# Changing a nanobody against the bacterial ferric uptake regulation protein

Target, the ferric uptake regulation protein: MDYHQQLIENGLSATSSRVAIYKFVHEHNTGITAEEIYVLSQKKNLKISLATTYRVLAEFENRKLVKRAVLGKSNRGIYTPASNKINLNIINTKTGKSLPYDYDEKIEELLENLLKNIDEEVLNIEVNLYK

Starting nanobody, numbered sequentially rather than by an antibody scheme: QVQLQESGGGLVQAGGSLRLSCAASGRTFSIYFMGWFRQAPGKEREFVAAVGPSVEITYNADSVKGRFTISRDNAKNTVSLQMNSLKPEDTAVYYCAALVGDPFLGGFEQYWGQGTQVTVSS

Modelled complex:
Amino acid sequence: MDYHQQLIENGLSATSSRVAIYKFVHEHNTGITAEEIYVLSQKKNLKISLATTYRVLAEFENRKLVKRAVLGKSNRGIYTPASNKINLNIINTKTGKSLPYDYDEKIEELLENLLKNIDEEVLNIEVNLYK
Amino acid sequence: QVQLQESGGGLVQAGGSLRLSCAASGRTFSIYFMGWFRQAPGKEREFVAAVGPSVEITYNADSVKGRFTISRDNAKNTVSLQMNSLKPEDTAVYYCAALVGDPFLGGFEQYWGQGTQVTVSS
């Protein structure tokens, strides 16, 4: 996976901070919060501030490189890679963790059949189940 | 506004143990990521450990893995750091931190305590 090239192709310079944050989102593709990215960066001795983490994630969301779901009352965001075309996740509102619902072909077919009943071009489907 | 106050620092012999505590006041404690950082003389502040809103999800720096255990008590608004098998390299000022984000408003806050000194003699 060439994250450096992907950032350049989407109009962003591939700074070390951007590459690292983008990589963290992809390595935790079931969902990750800005605070978790910050803590992981500190654990790896990367000098990325919390402010930079939020700014970069906002840049990525604006360029559709990542997707953001809101965690219940906290209004915190959980981020996933934008490359997923159909996302079905169970989000634990107490922990902020997101677990992908199994890659069940029957569920995928159900969602694809839903798209056939929608007379529009649908670029992405996100289903977030909050527990 | 979040205010943080550390306690439990002191002088201890190598191989010994200390328990640091951090009392939080202000906004709802239970939704914060809480952590401990430390700063030795002449060095930059470094990450030690963190615990998320769920008390079961913790993170530790590699240098303290297996020796330090972070925990939180949401009923008492405290976060603690149990430090075992202390080494002279652990000598530092230890800071409690709270991480609060508000991405809807485009802001974030990072709150720090005053710090507590831990000195490990050989």

Every structure and outcome described here was computed, and none was measured.

## Step 1: V100R and G101T

The V100R/G101T variant was predicted to bind far more strongly than the starting nanobody and became the parent sequence. In CDR3, Gly101 had offered only a backbone hydrogen bond to the target's Glu35. Thr101 kept it, added a side-chain bond and packed against the target's Ala34 and Glu35, while Arg100 only grazed the surface. Threonine's hydroxyl suits a carboxylate, though the pairing left the credit unassigned.

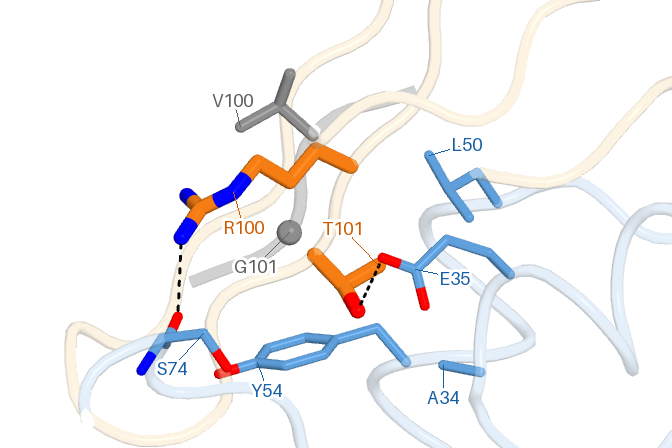
V100R and G101T near the target's Ala34, Glu35 and Ser74, with old side chains gray, new ones orange and target residues blue. Throughout, dashed lines are the polar contacts of just the one model drawn; only those that persist from model to model count as bonds in the text.

## Step 2: F33M

Predicted affinity increased with F33M, which was carried forward. In the parent sequence, Phe33 of CDR1 lay against the target's helical residues Glu35 and Glu36. Methionine held both and also reached Val39, probably because a flexible chain followed the helix better than a rigid ring.

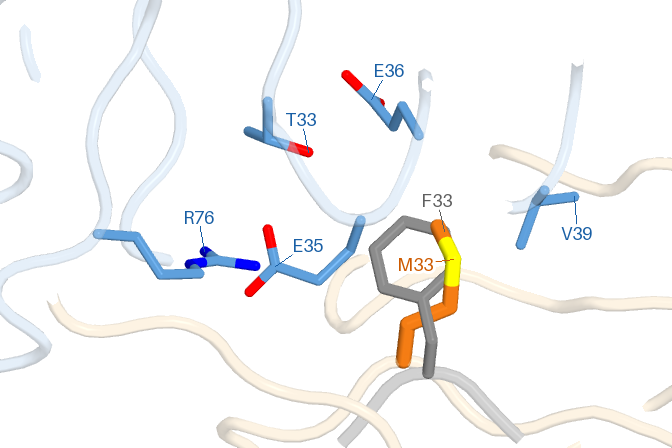
F33M beside the target's Glu35, Glu36 and Val39.

## Step 3: M33I, R100T and T101N

With M33I, R100T and T101N, modelled affinity fell far below that of the parent sequence, which was retained. No reliable pose emerged. The changes replaced Met33 and Thr101, both on the target's Glu35, and Arg100, by then hydrogen-bonded to the backbone of its Ser74, so no single one could be blamed.

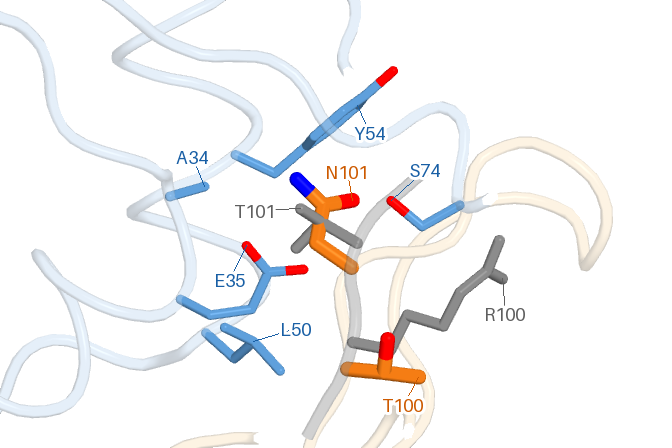
R100T and T101N near the target's Glu35, Tyr54 and Ser74.

## Step 4: P53D and I57Q

P53D and I57Q, both in CDR2, made the predicted hold neither tighter nor looser and were not kept. Asp53 formed a salt bridge with the target's Arg76, where proline had simply packed. Gln57 hydrogen-bonded to the target's Glu36, which isoleucine had only brushed. These polar bonds may have merely repaid the cost of displacing water.

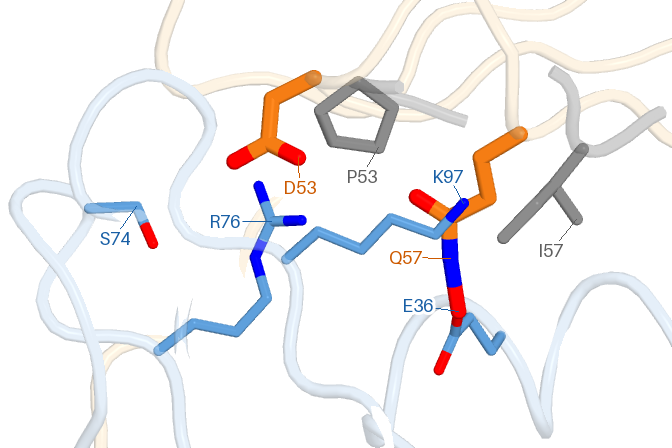
P53D and I57Q with the target's Arg76 and Glu36.

## Step 5: T101R and D102N

T101R with D102N left a much weaker predicted binder and was discarded. In the parent sequence, Thr101 nestled among the target's Ala34, Glu35, Leu50 and Tyr54, and Asp102 rested on its Asn75. The variant could not be placed with confidence. Arginine may have been too long for that niche, although the lost charge at 102 could also have mattered.

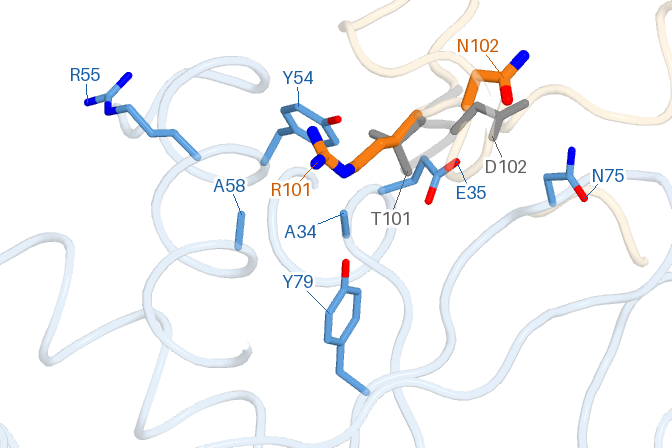
T101R and D102N laid onto the earlier design's pose, near the target's Glu35, Tyr54 and Asn75.

## Step 6: R100G

The R100G variant was predicted to be far weaker than the parent sequence and was dropped. The bond to the target's Ser74 gave way to a backbone bond to its Tyr54. More tellingly, the binder's Thr101 lost its packing on the target's Ala34 and its hydrogen bonds to Glu35. Glycine probably let CDR3 slip out of shape.

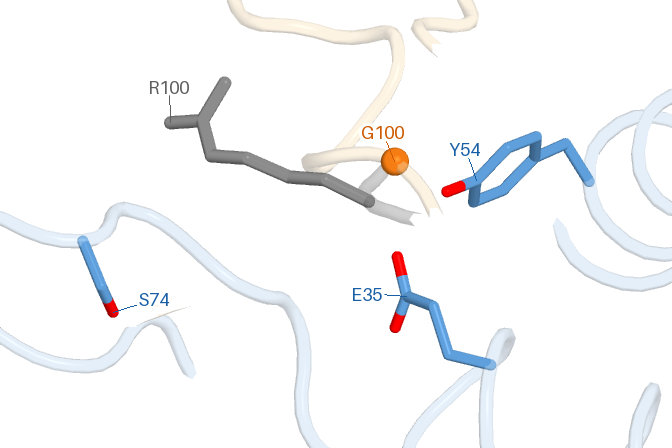
R100G with the target's Glu35, Tyr54 and Ser74.

## Step 7: P53W

Computed affinity rose with P53W, giving a new parent sequence. Proline had touched only the target's Arg76, whereas tryptophan also covered Thr33, Glu35 and Glu36. The broad ring plausibly buried the aliphatic stems of those charged side chains.

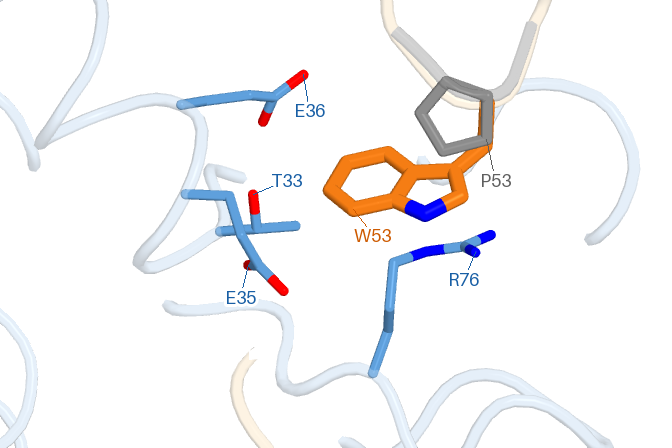
P53W against the target's Thr33, Glu35, Glu36 and Arg76.

## Step 8: T101E and G106D

The T101E/G106D variant had lower predicted affinity, so the parent sequence stood. Glu101 gained a hydrogen bond to the target's Tyr79, but lost threonine's side-chain bond to Glu35 and put a like charge beside it. Asp106 bonded to the target's Tyr54, which glycine had scarcely reached, while the binder's Gln110 let go of Tyr38. Repulsion at 101 seemed the likeliest cause.

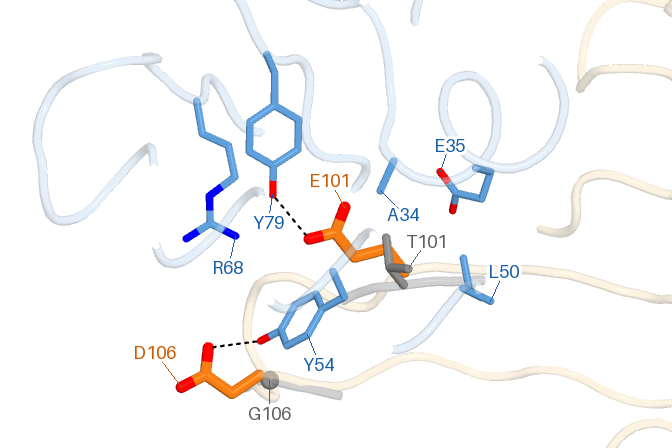
T101E and G106D near the target's Glu35, Tyr54 and Tyr79.

## Step 9: I31R

I31R had no appreciable effect on the predicted hold and was not adopted. Neither isoleucine nor arginine at this CDR1 position made lasting contact with the target.

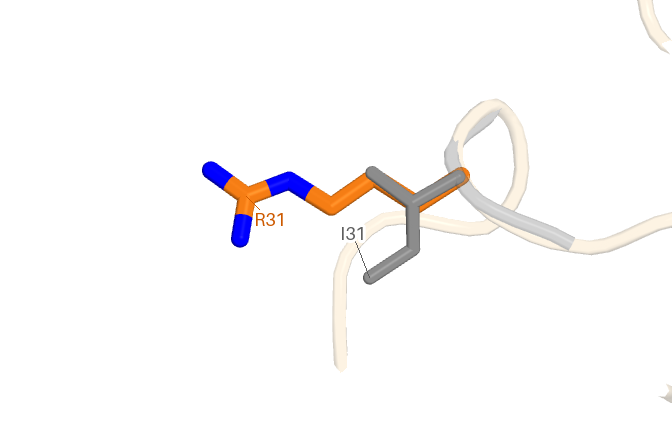
I31R, with no target residue close enough to be drawn.

## Step 10: M33T and G106L

M33T with G106L weakened predicted binding and was set aside. The shorter Thr33 kept the target's Glu35 but lost Glu36 and Val39, and the binder's Trp53 shifted off that helix toward the target's Leu71, Thr95 and Gly96. Leu106, like glycine, only skimmed the target's Tyr54, so the contacts pointed mainly to position 33.

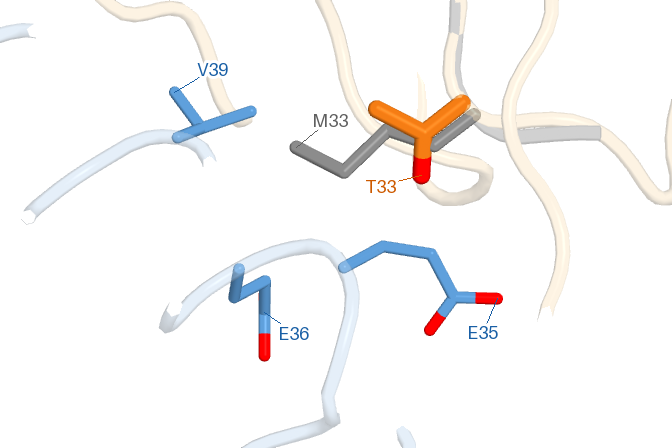
M33T beside the target's Glu35, Glu36 and Val39.

## Step 11: W53Y, Y59W and T101W

The W53Y/Y59W/T101W variant was a far weaker binder in the model, and the parent sequence stayed. The nanobody docked differently. Tyr53 still touched the target's Glu35 and Arg76, but Trp59 lay on Tyr38 and Leu50, away from tyrosine's place on Glu36, Val39 and Leu40. Trp101 left the target's Glu35 for Ala51, Tyr54 and Arg55. The added bulk probably did not fit the original arrangement.

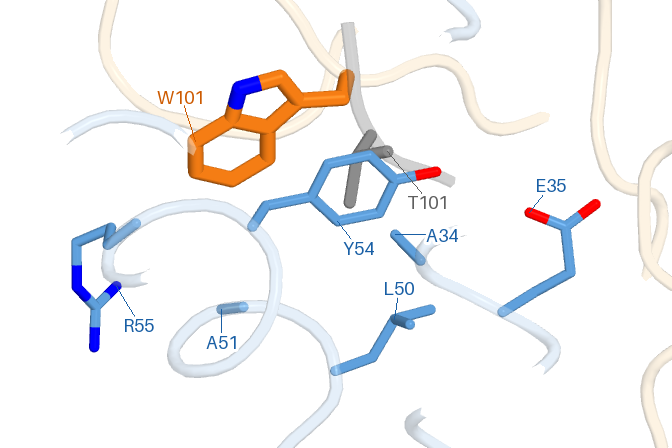
T101W with the target's Glu35, Ala51, Tyr54 and Arg55.

## Step 12: I57K, L99F and P103A

Predicted affinity increased with I57K, L99F and P103A, and all three entered the parent sequence. Lys57 remained peripheral. Phe99 kept leucine's contacts with the target's Glu35 and Tyr38, trading Leu50 for Val39. Pro103 had packed on the target's Arg68 and Gly77, whereas Ala103 packed on Arg68 and Val70 and made backbone hydrogen bonds with Arg68 and Asn75. Replacing proline frees a backbone NH, which could explain the pairing with the target's strand, but no change was tested alone.

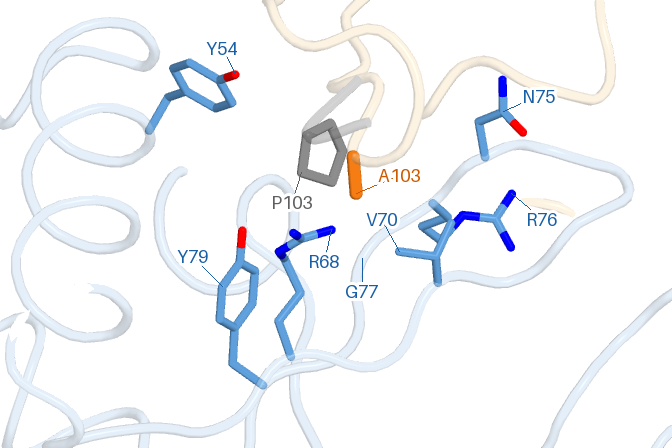
P103A beside the target's Arg68, Val70 and Asn75.

## Step 13: Y59R

The Y59R variant had far lower modelled affinity and was rejected. Tyr59 of CDR2 had covered the target's Val39 and Leu40, and with arginine there was no dependable pose. A charged group was presumably a poor cover for this hydrophobic patch.

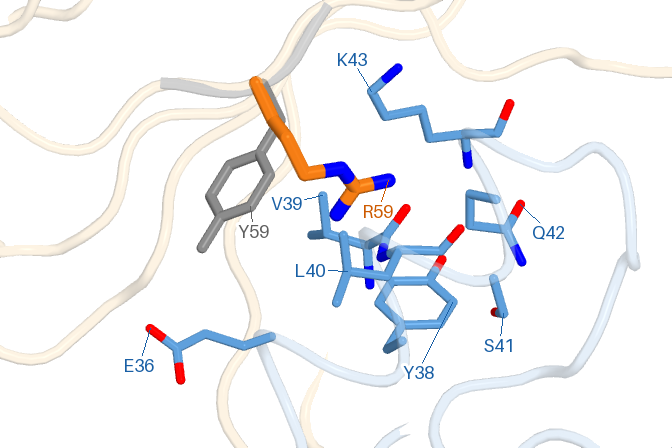
Y59R laid onto the earlier design's pose, near the target's Val39, Leu40 and Lys43.

## Step 14: W53V, V55A and R100T

W53V, V55A and R100T together left the predicted hold about the same and were not kept. Val53 gave up nearly all of tryptophan's packing, position 55 stayed clear of the target, and Thr100 lost arginine's bond to Ser74. However, the binder's Asp102 moved from the target's Asn75 to Ser74, and its Ile31 backbone bonded to Arg76. These shifts may have compensated, so neither Trp53 nor Arg100 appeared indispensable.

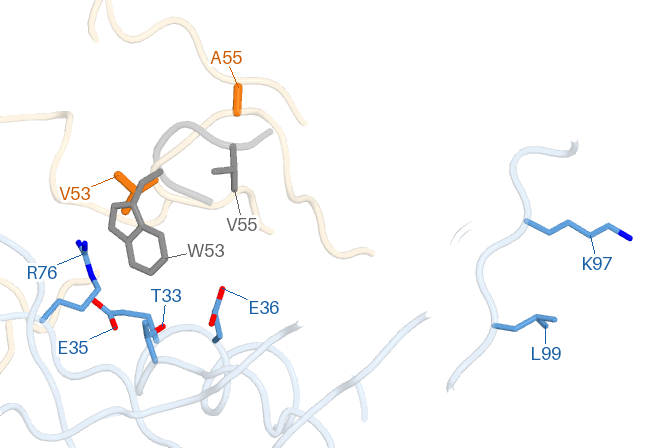
W53V and V55A near the target's Glu35, Glu36 and Arg76.

## Step 15: K57Y

K57Y gave an equally good predicted binder, and the parent sequence was unchanged. Lysine had hardly reached the target's Glu36, while tyrosine leaned on its Lys97. This contact at the rim apparently added little.

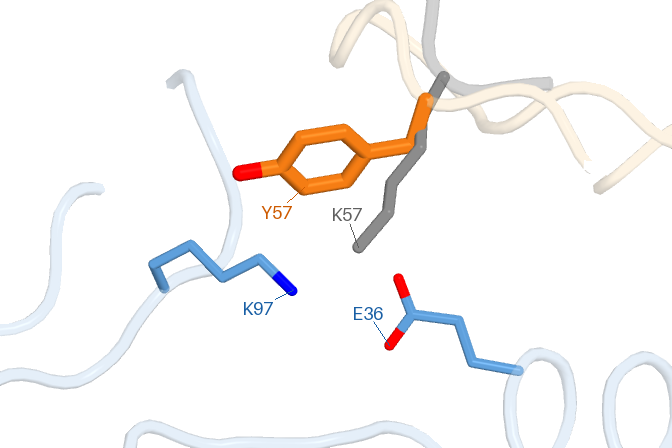
K57Y with the target's Glu36 and Lys97.

## Step 16: R100E and D102N

The R100E/D102N variant was predicted to bind far more weakly than the parent sequence and was discarded. Glu100 lost the bond to the target's Ser74 and brought a negative charge toward Glu35. Asn102 still packed on the target's Asn75 but no longer hydrogen-bonded to it. Since threonine had been tolerated at 100, charge repulsion or the change at 102 seemed a better explanation than the missing arginine.

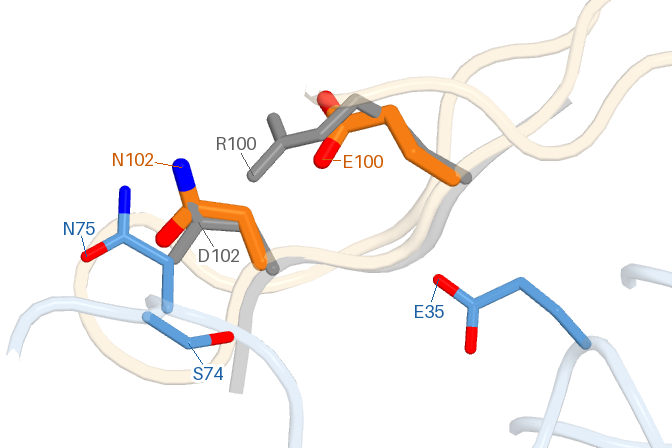
R100E and D102N near the target's Glu35, Ser74 and Asn75.

## Step 17: G107Y

Predicted affinity was maintained with G107Y, which was not carried forward. Both residues bonded to the target's Tyr54 through the CDR3 backbone, and the new ring added no contact.

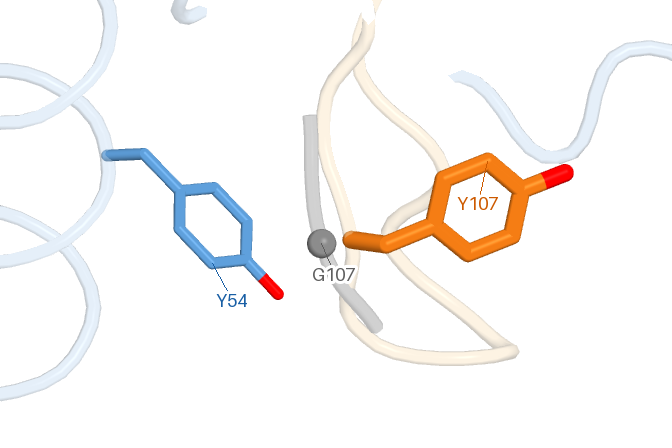
G107Y beside the target's Tyr54.

## The final design

The best design came from step 12 and carried F33M, P53W, I57K, L99F, V100R, G101T and P103A. It had a confidently modelled interface and was predicted to bind far more strongly than the starting nanobody.

Final sequence: QVQLQESGGGLVQAGGSLRLSCAASGRTFSIYMMGWFRQAPGKEREFVAAVGWSVEKTYNADSVKGRFTISRDNAKNTVSLQMNSLKPEDTAVYYCAAFRTDAFLGGFEQYWGQGTQVTVSS

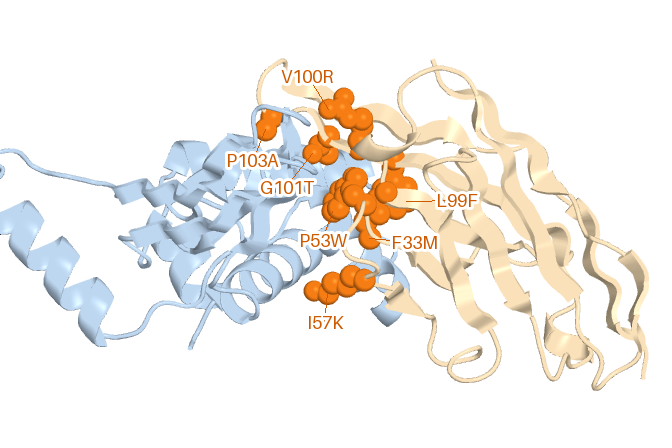
The final complex, with the target pale blue, the binder pale orange and side chains that differ from the start as orange spheres.

## What this target wants

The predictions favored close, largely nonpolar cover of the target's helix from Ala34 to Lys43. The binder supplied it with a flexible methionine at 33, a broad tryptophan at 53, tyrosine at 59, and phenylalanines at 37, 47 and 99. At the helix's end, the binder's Asp62 formed a salt bridge with Lys43.

In CDR3, they favored a small hydrogen-bonding side chain at 101, where threonine met the target's Glu35. The binder's Asp102 and the free backbone of Ala103 engaged the target's Asn75, while Phe108 covered its Leu50, Ala51 and Tyr54. Positions 31, 57 and 107 tolerated the replacements tried.

The clearest things to avoid were arginine at 59 and glycine at 100. Combined changes also argued, less directly, against acidic residues near the target's Glu35, bulk at 101, short branched side chains at 33 and asparagine at 102.